Interviewer: A glutamate sits among largely nonpolar neighbours on one helix of our target, an anti-sigma regulatory factor from Amycolatopsis.

The target sequence is: MRSAFEELVPALAGEVALLRRKLRGWLDALPLDPNSKDDITIATYEAMANTAVHAYPGRQGWVRLYADWAGDAISVTVTDTGDGIPATRSRADKPPSGGRGLSLIDEVTDQMTVETGAHGTRVAMVWRPAALRQNTAS

The starting minibinder is: DLYQRFLRDFLKEEMKDFREILERSRRRDRDGRSEDDRRRRRRRDLIKERLEDLDKAEKLMEKLMKTDDPDEVEKALEKALDLI

Designer: That glutamate is E46. All structures and outcomes here come from a prediction model, so real binding may differ. Each mutant is compared with the baseline, the best design so far.

Interviewer: In binder helix 2, R42 grazes target E107, while R50 forms a salt bridge with target E46 and lies against L104. What do R42T and R50M do?

Designer: Predicted binding is far weaker, with no reliable placement of the binder. Losing the salt bridge may contribute, though the substitutions aren't separated.

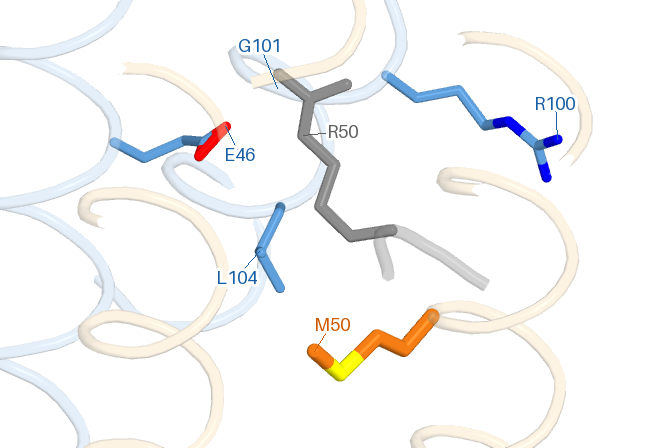
R50M overlaid on the earlier pose near target E46 and L104, with the old side chain gray, the new orange and target residues blue. In every panel, a dashed line is a polar contact in that particular model; the discussion ignores those that don't recur across predictions.

Interviewer: Binder L2 only brushes target Y56. What about L2I with R50K?

Designer: Predicted binding is about the same, so the baseline stays. I2 makes no lasting contact, and K50 still meets target E46 and L104. Lysine apparently supplies a similar long, positive side chain.

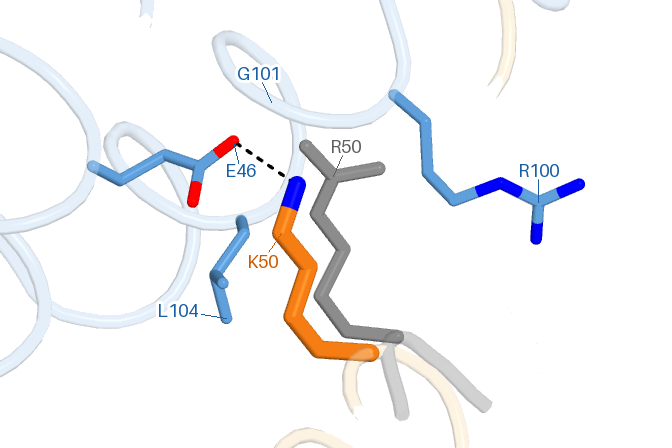
R50K beside target E46 and L104.

Interviewer: Binder R40 rests on target N35. Suppose R40H comes with R50F?

Designer: That mutant is predicted to bind worse. The binder shifts, H40 loses the contact, and F50 touches target Y45, E46 and L104. Ring packing probably cannot replace the charge pair, although R40H may share the blame.

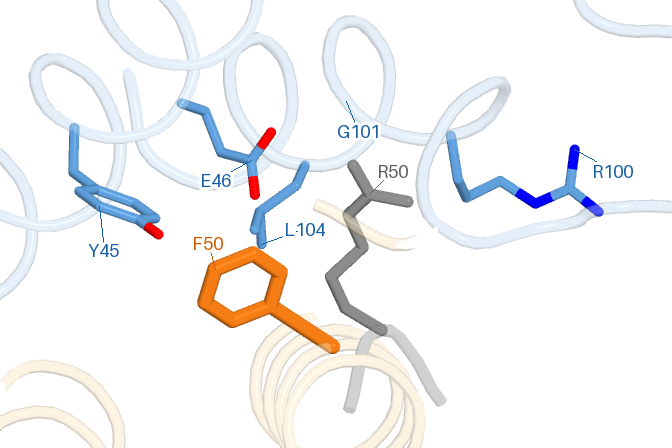
R50F among target Y45, E46 and L104.

Interviewer: In binder helix 1, E14 pairs with target R20 but sits near the negative E46. And E14R?

Designer: Predicted binding hardly changes. R14 pairs with target E46 and touches Y45 and A49, seemingly trading one salt bridge for another.

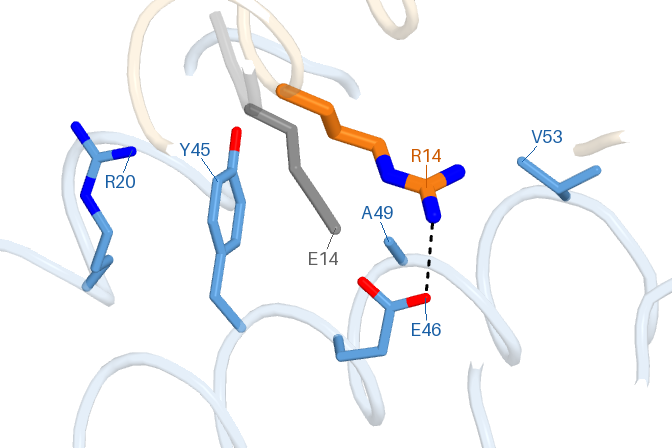
E14R near target R20, Y45 and E46.

Interviewer: The binder's terminal I84 leans on target V53. Does I84V matter?

Designer: It is predicted to bind about equally well. Valine still reaches target V53, so the extra carbon looks dispensable. The starting design remains the baseline.

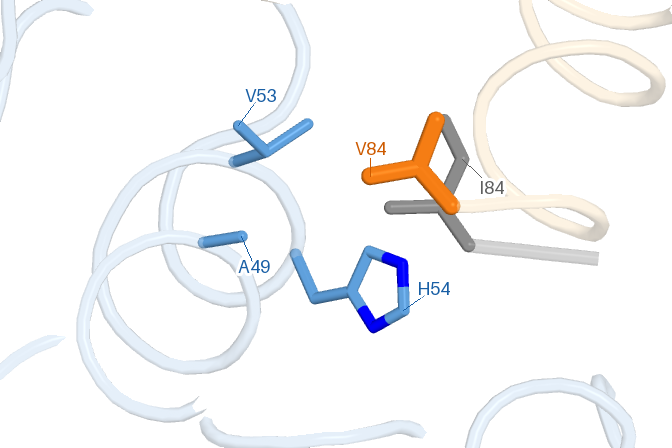
I84V beside target V53 and H54.

Interviewer: Binder S25, in helix 1, has no regular partner, and E49, in helix 2, skims target R100. What follows from S25R and E49A?

Designer: Predicted binding is stronger, and both enter the baseline. R25 forms a salt bridge with target D39 and a hydrogen bond to the N35 backbone, while binder A49 has no stable contact. Arginine's reach into this acidic patch is a plausible cause, but neither substitution appears alone.

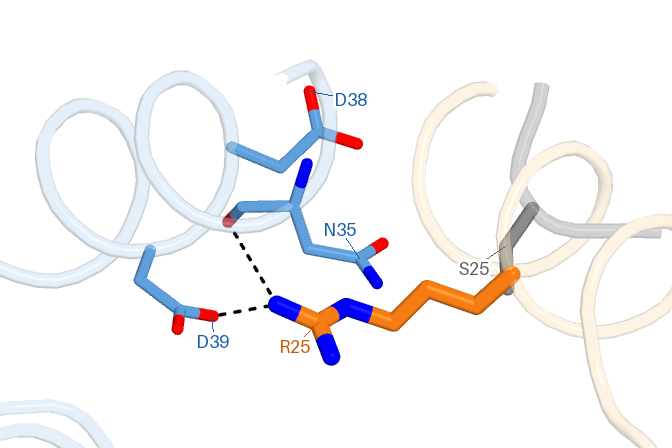
S25R near target N35, D38 and D39.

Interviewer: Binder D17 pairs with target R20 and R24 and touches Y45. Binder I21 lies on target D38 and I42. How do D17P and I21G fare?

Designer: The mutant is predicted to bind far worse, and no dependable pose emerges. Proline and glycine both tend to destabilize helices, so helix 1 may lose its shape along with those contacts.

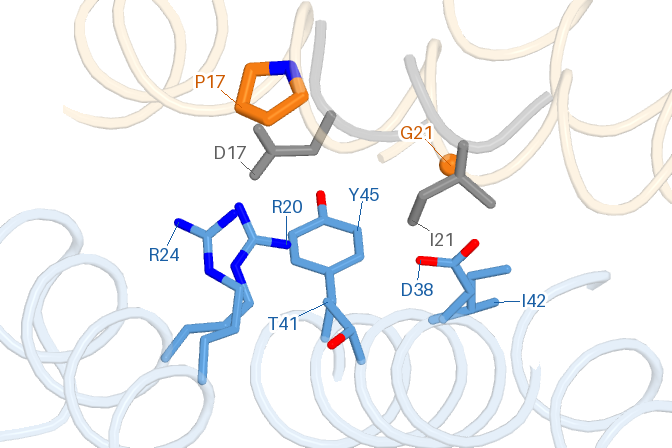
D17P and I21G with target R20, R24, D38, I42 and Y45.

Interviewer: Binder R25 holds target N35 and D39, while binder R28 touches target P34, hydrogen-bonds to N35 and pairs with D38. What about R25F with R28F?

Designer: Predicted binding is much weaker. F25 settles against target D38 and I42, but F28 finds no consistent partner. This acidic patch seems to prefer positive, hydrogen-bonding side chains.

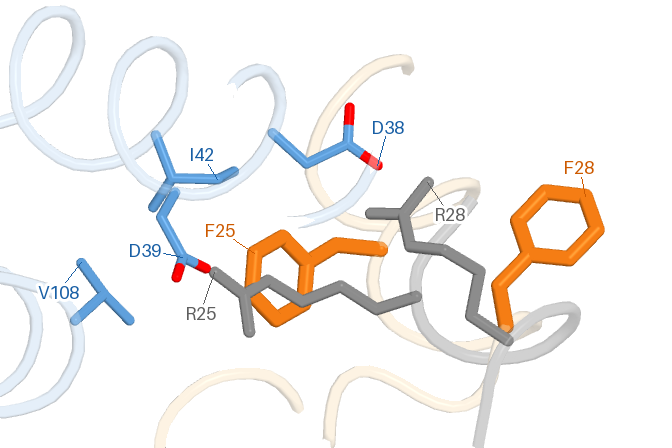
R25F and R28F near target D38, D39 and I42, with the old binder overlaid on the new pose.

Interviewer: Binder D17 has its two salt bridges, and L46, in helix 2, touches target E107. What do D17Y and L46M give?

Designer: This mutant is predicted to bind better and becomes the baseline. Y17 lies against target R20, I42 and Y45, and M46 spans target S103, L104 and E107. Binder F10 also gains contacts with target A11, L12 and A13. Broader packing probably outweighs the lost salt bridges, though the credit cannot be divided.

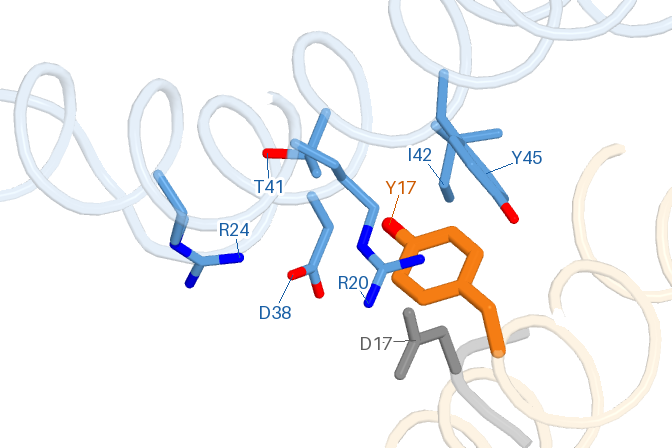
D17Y among target R20, I42 and Y45.

Interviewer: Binder R50 now pairs with target E46, hydrogen-bonds to the G98 backbone and touches G101 and L104. What does R50E do alone?

Designer: It makes predicted binding far weaker. The pose moves, and E50 sits against target E46. Repulsion replacing attraction is the likely cause, consistent with lysine being tolerated here.

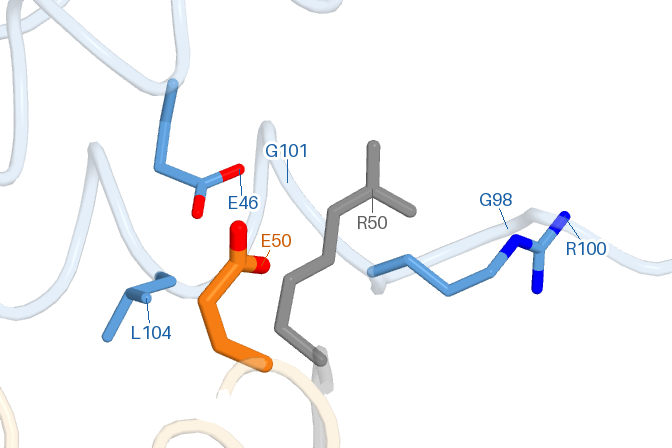
R50E near target E46, G98 and L104.

Interviewer: In binder helix 3, E78 pairs with target K94, and L83 brushes target G98 and G99. And E78D with L83F?

Designer: Predicted binding stays level, so neither is kept. The shorter D78 loses the salt bridge, and F83 only grazes target G99. These contacts appear peripheral.

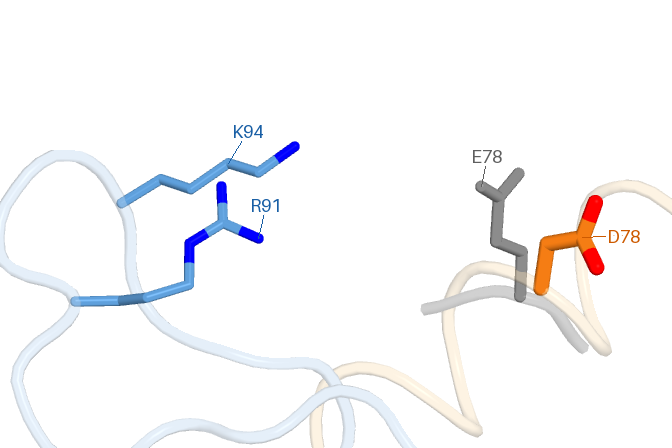
E78D with target R91 and K94.

Interviewer: Binder F6 rests on target L12 and V53, and binder Y17 on target R20, I42 and Y45. What happens with F6S and Y17A?

Designer: The mutant is predicted to bind much worse. S6 loses touch, A17 scarcely reaches target R20, and the binder shifts. Removing both rings presumably strips away packing that seats helix 1.

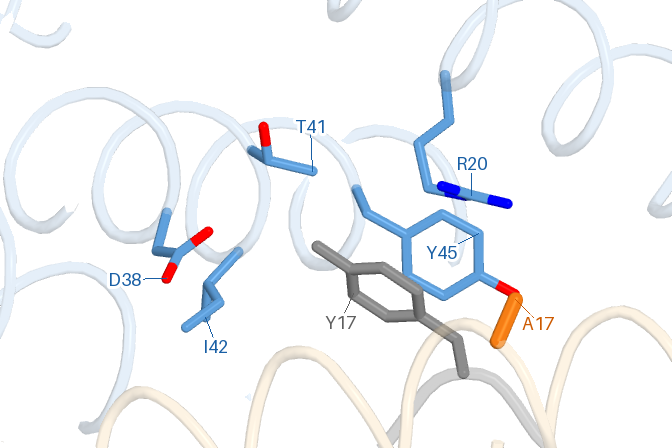
Y17A near target R20, I42 and Y45.

Interviewer: Binder F10 covers a nonpolar target patch including L12, A13, V16, A52 and V53. Binder A49 touches target R100, with a backbone hydrogen bond. How about F10I and A49E?

Designer: Predicted binding is similar, and the baseline holds. I10 keeps only target A13 and V53, while E49 pairs with target R100. That salt bridge, plus new packing by binder F6 and L7, may offset the lost ring.

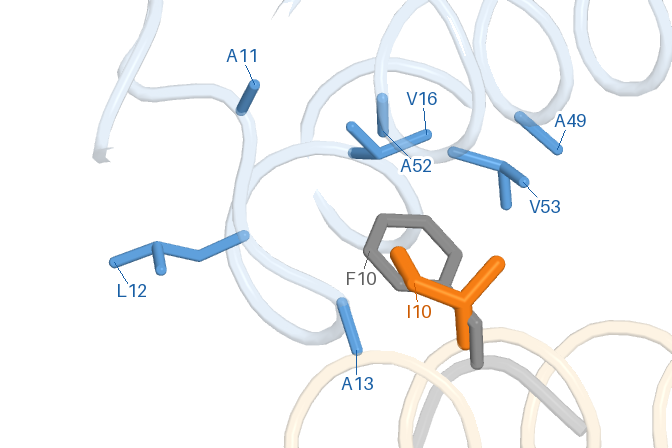
F10I among target L12, A13, V16, A52 and V53.

Interviewer: Binder D36, in helix 2, has no persistent target contact. What does D36E do?

Designer: Predicted binding is stronger, so it joins the baseline. E36 merely brushes target N35, which doesn't explain the gain. The effect may be indirect, since binder Y17 now touches target T41, and binder R28 and R43 hydrogen-bond to target N35 and the E107 backbone, respectively.

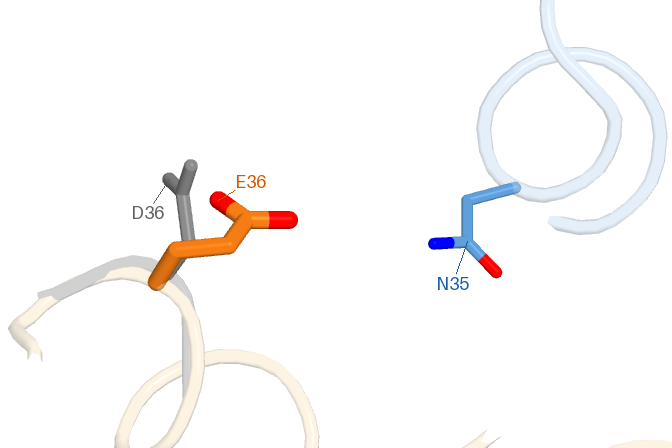
D36E beside target N35.

Interviewer: Binder E14 touches target Y45, with a backbone hydrogen bond, and lies near target E46, the partner of binder R50. What if E14Q accompanies R50E?

Designer: Predicted binding is far weaker, without any trustworthy pose. Neutralizing binder position 14 evidently fails to rescue the charge reversal at 50.

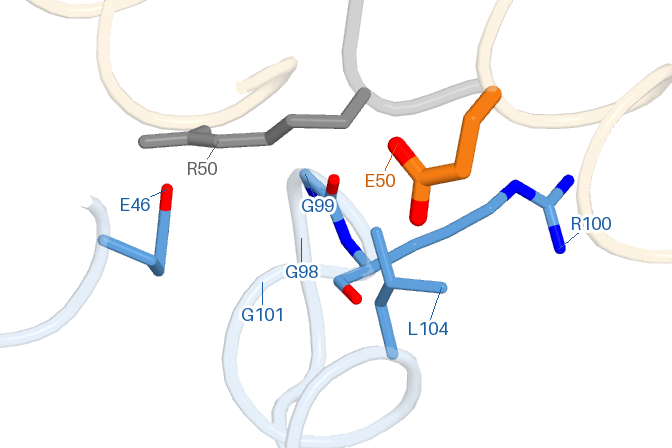
R50E with target E46, G98, G101 and L104.

Interviewer: Binder E13 touches target A13. Binder R43 pairs with target D39 and E107 and lies on V108. What about E13A and R43I?

Designer: The mutant is predicted to bind about as well, and isn't carried forward. The new alanine makes only glancing contacts, and I43 retains just target V108. Binder R39 picks up target D39 and the E107 backbone, perhaps standing in for R43.

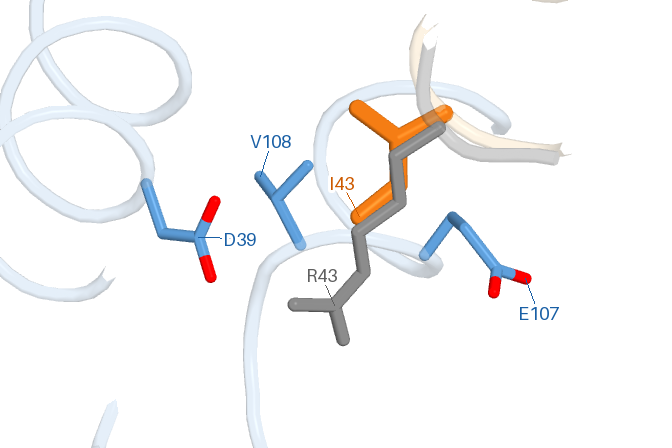
R43I near target D39, E107 and V108.

Interviewer: Which design comes out best overall?

Designer: The one carrying D17Y, S25R, D36E, L46M and E49A. It is predicted to bind far better than the start, with a confidently modelled interface.

Its sequence is: DLYQRFLRDFLKEEMKYFREILERRRRRDRDGRSEEDRRRRRRRDMIKARLEDLDKAEKLMEKLMKTDDPDEVEKALEKALDLI

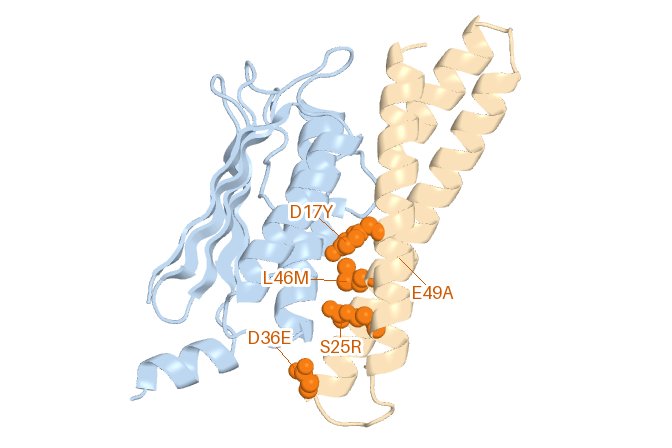
The whole final complex, with the target pale blue, the binder pale orange and side chains that differ from the start as orange spheres.

Interviewer: So what does this target want from a binder?

Designer: The predictions favor a positive side chain at binder position 50, facing target E46, and arginines at 25 and 28 for the target's N35, D38 and D39. They favor nonpolar bulk at binder 6 and 10, around target L12 and V53, with isoleucine tolerated at 10 alongside A49E. Tyrosine at binder 17, against target I42 and Y45, and methionine at 46, against target L104, are favored as a pair. Glutamate is preferred to aspartate at binder 36, for unclear reasons.

Most clearly, the predictions disfavor an acid at binder 50. The paired substitutions also argue against phenylalanines at 25 and 28, small side chains at 6 and 17, and helix breakers at 17 and 21.